Antibody Recognition of a KTSC Domain Protein

A surface that mixes hydrophobic side chains, exposed backbone and positive charge asks a binder to exclude water while still satisfying polar groups. This site on a KTSC domain-containing protein from Pluralibacter poses that problem to an antibody Fv. All structures and outcomes here are computed predictions, not measurements.

Target: MEIYANKKGTSGVKAYEIEQDSITVYFKNSSVYLYNASHPGSAVVAEMQKLARRGEGLNDYINQHVKADCFVLKR

Starting antibody: VH: QVQLVQSGAEVKKPGSSVKVSCKASGGTFNKYLTSWVRQAPGQGLEWMGWIVSGIGATHYAQKFQGRVTITADESTSTAYMELSSLRSEDTAVYYCARYEDDFEYWGQGTLVTVSS VL: DIQMTQSPSSLSASVGDRVTITCRASQGIIAIFNWYQQKPGKAPKLLIYDETTLESGVPSRFSGSGSGTDFTLTISSLQPEDFATYYCQQFMNFRETFGQGTKVEIK

The predicted pose of the binder on its target:
Amino acid sequence: MEIYANKKGTSGVKAYEIEQDSITVYFKNSSVYLYNASHPGSAVVAEMQKLARRGEGLNDYINQHVKADCFVLKR
Amino acid sequence: QVQLVQSGAEVKKPGSSVKVSCKASGGTFNKYLTSWVRQAPGQGLEWMGWIVSGIGATHYAQKFQGRVTITADESTSTAYMELSSLRSEDTAVYYCARYEDDFEYWGQGTLVTVSS
Amino acid sequence: DIQMTQSPSSLSASVGDRVTITCRASQGIIAIFNWYQQKPGKAPKLLIYDETTLESGVPSRFSGSGSGTDFTLTISSLQPEDFATYYCQQFMNFRETFGQGTKVEIK
Repeated sequence: MEIYANKKGTSGVKAYEIEQDSITVYFKNSSVYLYNASHPGSAVVAEMQKLARRGEGLNDYINQHVKADCFVLKR
Repeated sequence: QVQLVQSGAEVKKPGSSVKVSCKASGGTFNKYLTSWVRQAPGQGLEWMGWIVSGIGATHYAQKFQGRVTITADESTSTAYMELSSLRSEDTAVYYCARYEDDFEYWGQGTLVTVSS
Repeated sequence: DIQMTQSPSSLSASVGDRVTITCRASQGIIAIFNWYQQKPGKAPKLLIYDETTLESGVPSRFSGSGSGTDFTLTISSLQPEDFATYYCQQFMNFRETFGQGTKVEIK
């Protein structure tokens, strides 16, 4: 599990975990979502992984391009 | 609204296995995590593991690794927890739970009694 | 696995009392921390999620505080329906852990 750097300080993303073809995103509101090759797809997951490691733009990307195309683990 | 209905109480002998079912009605079964939690008489809550049925992803508590198997059947919206090599200390109420649409739902619990 | 230790294990209190329950994690919690209430013969009920947010329908006399390794559940004025067992719970690294529970009994 990696802490999201949140370089702008305004993201709702708290933390993430990257696997080969997935990313799990932990939000400040306690929501936990799994994004993988089936939902939303490998290309989108690869972009999410890059943004997560960079520490900015991940939440905006999710809101604009991914939305609710994921699996829900927890609140 | 989601409703979780579990299979009935069971009495098992030591060394055997038990498989508890948890059927979901309403909601979207394959998208959401189903968790299994047990509670021995007079004791606290103990997490066993979870599954996301749409991808078959599972995680187990270290204590139960090697004895617990959690599976799911999307066609019937049913999750299963199987515990093997039963011992008397496995006597407990077994719960399924899941978070969906901003609410957390719990099954009614299944009493499993392990006795000779 | 992260260990969650609650204090006290049990307490006796009167209606109207302020009750404080603590939960200590063996390492810092950076993901999810919740409180549950359980009455005898019933499934647990989510009370507080995200450390401080009340679940829908939970009275405002309940509050959660803390961060990192130390968390507190407070009941500002204990009511008859609050006699129950309370559990803290964390979800991090795909694993859940419950505290051992705190039983709140009528004095």

Antibody residues carry the prefix H: (heavy) or L: (light) and are numbered sequentially along each chain; target residues have no prefix. Initially, the heavy chain lies along the strand running from F71 to K74, forming backbone hydrogen bonds with V72. The light chain covers M1, I3, Y26 and V32, and acidic residues pair with K74 and the terminal R75. Each round alters the best design so far, called the template.

Round 1. The changes are L:A31→S and L:F91→W. The alanine, in CDR-L1, touches Y26 and hydrogen-bonds through its backbone to K14; the phenylalanine, in CDR-L3, contacts Y26, V32 and K74. The variant is predicted to bind about as tightly as the template, which stays. Serine keeps the alanine's contacts and adds M1, while tryptophan trades Y26 and V32 for L73. Gains and losses may cancel.

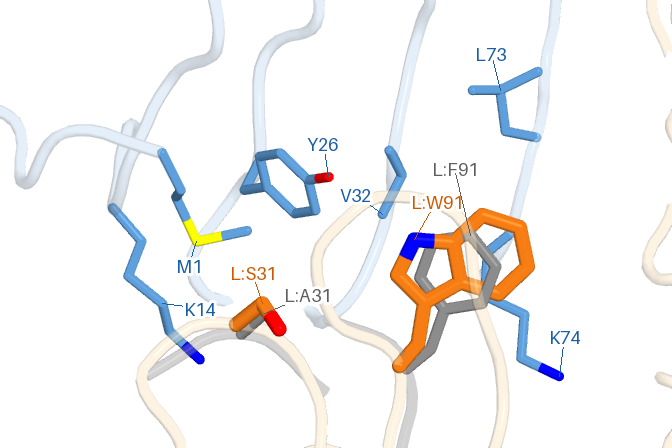
L:A31→S and L:F91→W near M1, K14, Y26, V32, L73 and K74, with old side chains gray, new ones orange and target residues blue. Each close-up shows one of several predicted models, with close polar atoms joined by dashes; the discussion ignores those that don't recur across predictions.

Round 2. H:G54→S alters a CDR-H2 glycine that grazes F71, and L:F91→D replaces the ring against Y26, V32 and K74. Predicted binding is greatly diminished, and both are discarded. No reliable pose emerges. Burying a carboxylate may be costly, or the heavy-chain loop may need glycine; the pair does not separate these explanations.

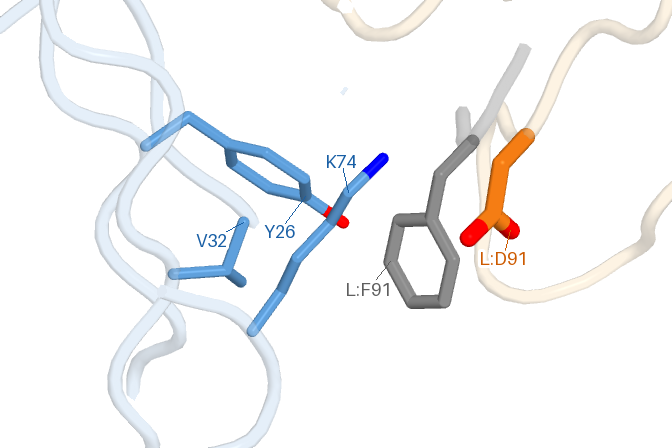
L:F91→D with Y26, V32 and K74.

Round 3. H:L33→I accompanies L:I30→Y. The CDR-H1 leucine pairs its backbone with V72 and touches L73; the CDR-L1 isoleucine rests on M1 and I3. Following these changes, the antibody is expected to bind less tightly, so the template stands. The variant cannot be placed with confidence, leaving no contacts to explain the loss.

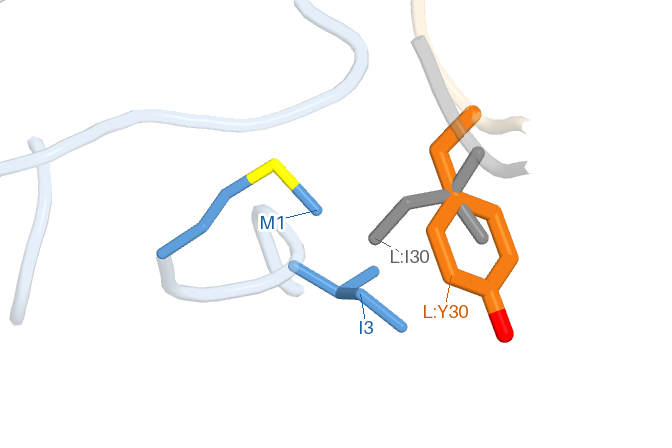
L:I30→Y with M1 and I3.

Round 4. L:F91→G and L:F94→L replace two CDR-L3 rings, the first against Y26, V32 and K74, the second against E17, T24 and L73. The modelled complex is about as tight as the template's, and neither change is kept. Glycine only brushes Y26, and leucine retains T24. The hydrogen bonds from H:L33 and L:A31 disappear, but new ones join L:I30 to K14 and L:N93 to M1, and L:I32 reaches Y26. This rearrangement may compensate for the missing rings.

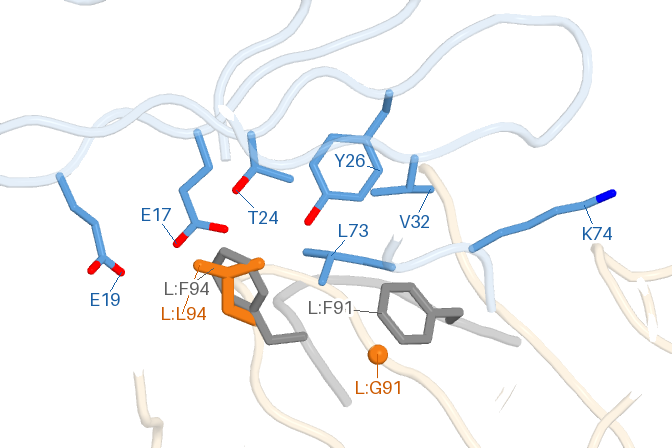
L:F91→G and L:F94→L near E17, T24, Y26, V32, L73 and K74.

Round 5. H:V52→L lengthens a CDR-H2 side chain resting on F71. Computed binding is enhanced, and the variant becomes the template. Leucine still meets F71, while L:F91 loses V32 and L:E96 loses its salt bridge to K74. The longer side chain may fit the aromatic ring better, though the contacts alone do not explain the gain.

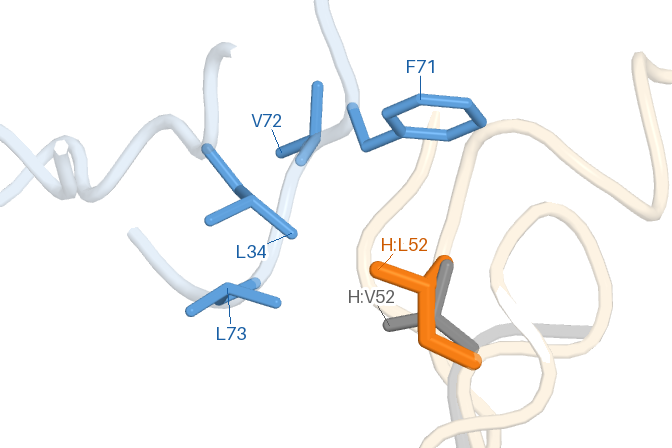
H:V52→L with L34, F71, V72 and L73.

Round 6. H:L33→A trims the leucine that touches L73 and pairs with the V72 backbone. After this change, the antibody is expected to bind about as tightly as before, and leucine stays. Alanine maintains both interactions, H:L52 reaches L73, and the two contacts lost in round 5 return. In this pose a large side chain seems dispensable, perhaps because backbone pairing does not require one.

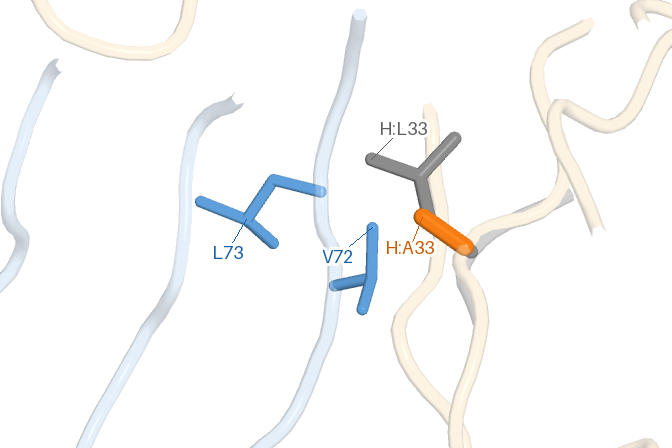
H:L33→A with V72 and L73.

Round 7. L:E96→D shortens a CDR-L3 acid that now only skims K74. The variant is predicted to bind about as tightly as the template and is not adopted. Aspartate forms a salt bridge with K74 and L:F91 regains V32, while L:I32 leaves R75. The ion pair may repay little more than the cost of stripping water from its charges.

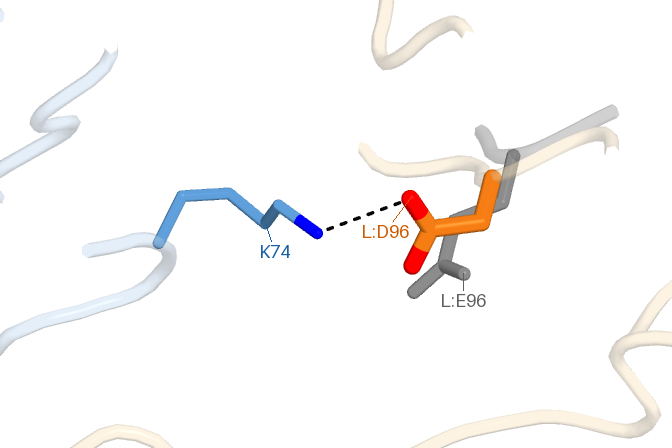
L:E96→D beside K74.

Round 8. L:I30→L and L:I32→F alter CDR-L1, where the first isoleucine touches M1 and I3 and the second touches S30, V32, K74 and R75. Predicted binding is enhanced, and both enter the template. The pose shifts: L:F32 lies against K74, L:D50 forms a salt bridge with that lysine, and L:F94 reaches V32. L:L30 merely grazes K14, L:A31 releases K14 and Y26, and H:L52 leaves F71. A ring beside the lysine and an acid at its tip plausibly suit both parts of that side chain, but neither change can be credited alone.

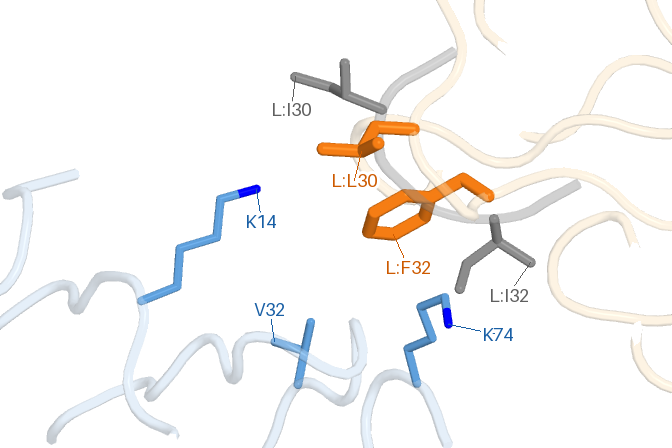
L:I30→L and L:I32→F with K14, V32 and K74, the old antibody superimposed on the new pose.

Round 9. H:G54→F replaces the glycine at the edge of F71, and L:F94→L replaces a ring now on V32 and L73. Following these changes, the antibody is expected to bind far less tightly, and the template is retained. There is no dependable pose to inspect. Crowding in CDR-H2 and lost packing in CDR-L3 are both possible causes.

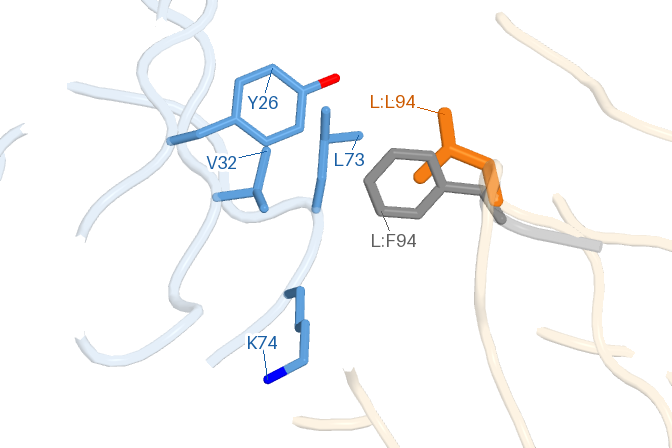
L:F94→L with Y26, V32, L73 and K74, the variant superimposed on the template's pose.

Round 10. H:L33→A returns, on a template whose leucine only lightly touches V72 and L73. The modelled complex is far weaker than the template's, and the change is dropped. The pose moves again. Alanine pairs with the V72 backbone and contacts L73, while H:W50, H:L52 and L:L30 gain packing, but K74 loses both L:F32 and its salt bridge to L:D50. A change that was neutral in round 6 now appears to undo the arrangement gained in round 8.

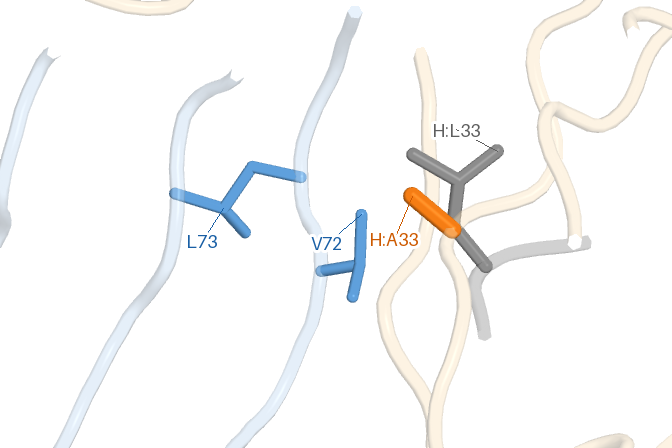
H:L33→A beside V72 and L73.

Round 11. L:A31→D puts an acid where alanine makes glancing contact with S30 and K74. Computed binding is diminished, so alanine remains. Aspartate hydrogen-bonds to S30 but forms no salt bridge, and H:Y99 loses V72. One hydrogen bond may be too little compensation for partly burying a charge.

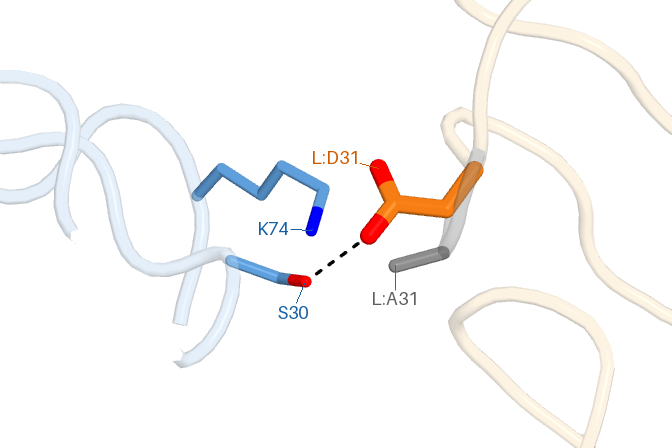
L:A31→D with S30 and K74.

Round 12. H:Y99→Q replaces a CDR-H3 ring lying on V72 and R75, and L:M92→L alters a CDR-L3 residue now without persistent target contact. With these changes, the antibody is expected to bind more tightly, and both are carried forward. Glutamine stays against R75 and hydrogen-bonds to its backbone, L:F32 gains V32, and L:L92 makes no lasting contact. The new hydrogen bond is a plausible cause, although an indirect contribution from the leucine cannot be excluded.

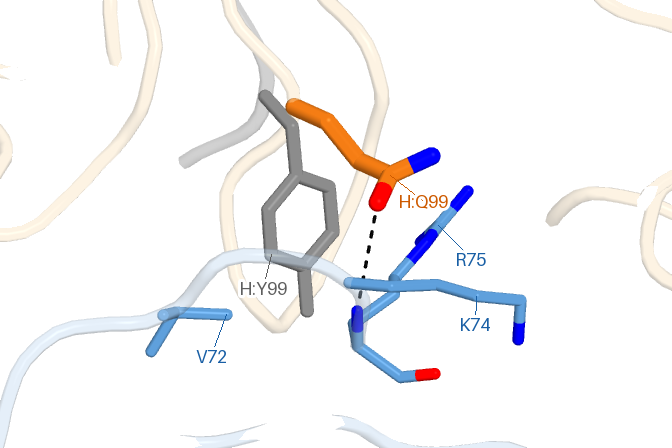
H:Y99→Q with V72, K74 and R75.

Round 13. L:E96→D is repeated, with the glutamate no longer in regular contact with the target. The variant is predicted to bind about as tightly as the template, which is unchanged. Aspartate also stays clear of the target. As in round 7, the length of this acid seems to matter little.

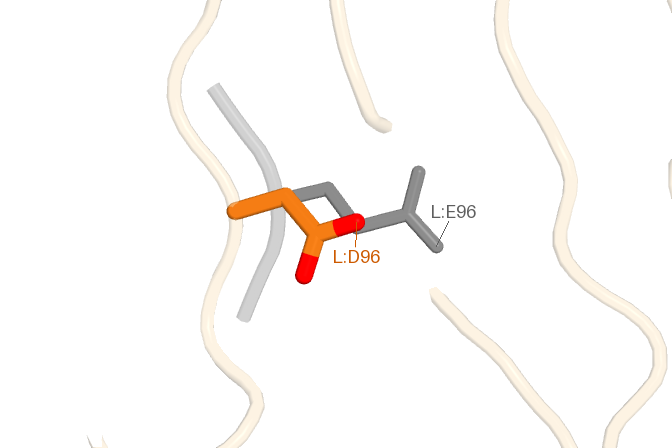
L:E96→D, with no target residue near enough to draw.

Round 14. H:G54→F is made alone, at the glycine bordering F71. Predicted binding is greatly diminished, and glycine is kept. No trustworthy pose results, but this change is evidently sufficient for a loss like that of round 9. Since the serine variant in round 2 also fares badly, albeit with a second change, the loop may need glycine's small size or unusual backbone angles.

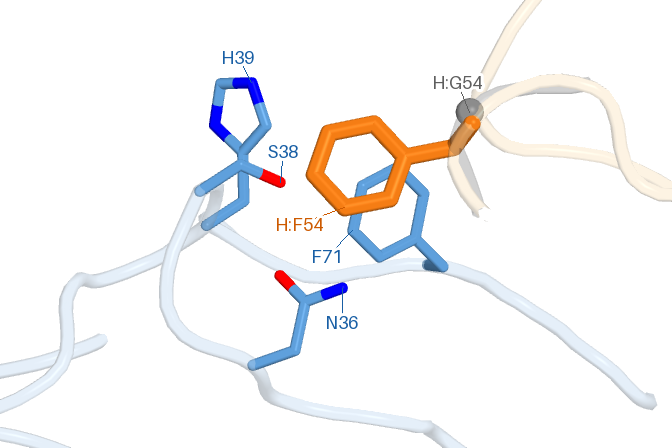
H:G54→F with N36, S38, H39 and F71, the variant superimposed on the template's pose.

Round 15. H:W50→I replaces a CDR-H2 tryptophan in marginal contact with L73. Following this change, the antibody is expected to bind far less tightly, and the template holds. The variant's placement is uncertain, and so faint a contact hardly explains the loss. The indole may instead support the neighbouring binding loops.

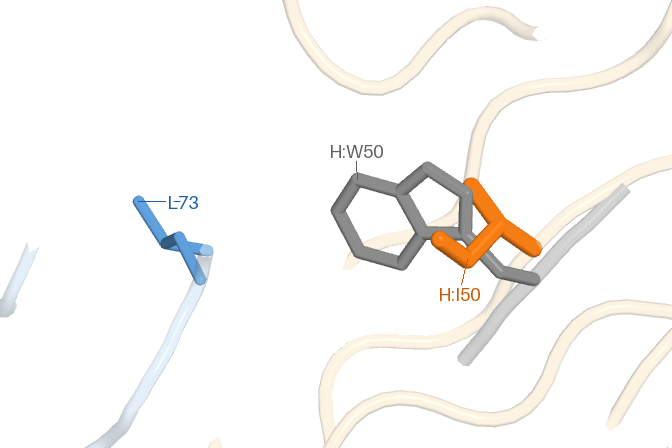
H:W50→I beside L73, the variant superimposed on the template's pose.

The best design is the template from round 12, carrying H:V52→L, H:Y99→Q, L:I30→L, L:I32→F and L:M92→L. Its predicted binding is far better than the starting antibody's, and its interface is modelled with moderate confidence.

Final antibody: VH: QVQLVQSGAEVKKPGSSVKVSCKASGGTFNKYLTSWVRQAPGQGLEWMGWILSGIGATHYAQKFQGRVTITADESTSTAYMELSSLRSEDTAVYYCARQEDDFEYWGQGTLVTVSS VL: DIQMTQSPSSLSASVGDRVTITCRASQGILAFFNWYQQKPGKAPKLLIYDETTLESGVPSRFSGSGSGTDFTLTISSLQPEDFATYYCQQFLNFRETFGQGTKVEIK

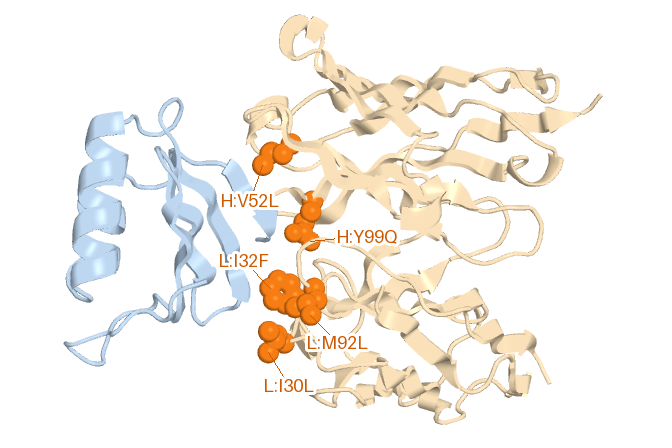
The final complex, with the target pale blue, the antibody pale orange and side chains that differ from the start as orange spheres.

The predictions favor a binder that grips the target's last strand and basic end. H:K31 supplies hydrogen bonds to the backbone of A68 and V72. Nonpolar or aromatic side chains cover the hydrophobic surface: H:Y32 on V72, H:L33 on L73, H:I55 on L34 and F71, and L:F94 on V32 and L73. Each basic residue receives both packing and a countercharge: K74 from L:F32, L:F91 and L:D50, and R75 from L:Y49 and L:E55, with the amide of H:Q99 suited to its backbone.

The predictions also favor leucine over valine at H:52, and keeping H:G54, H:W50 and, in the final pose, H:L33, even where their contacts look slight. They disfavor an acid at L:31 and possibly at L:91, despite the nearby lysine, as well as extra packing that comes at the expense of the contacts around K74.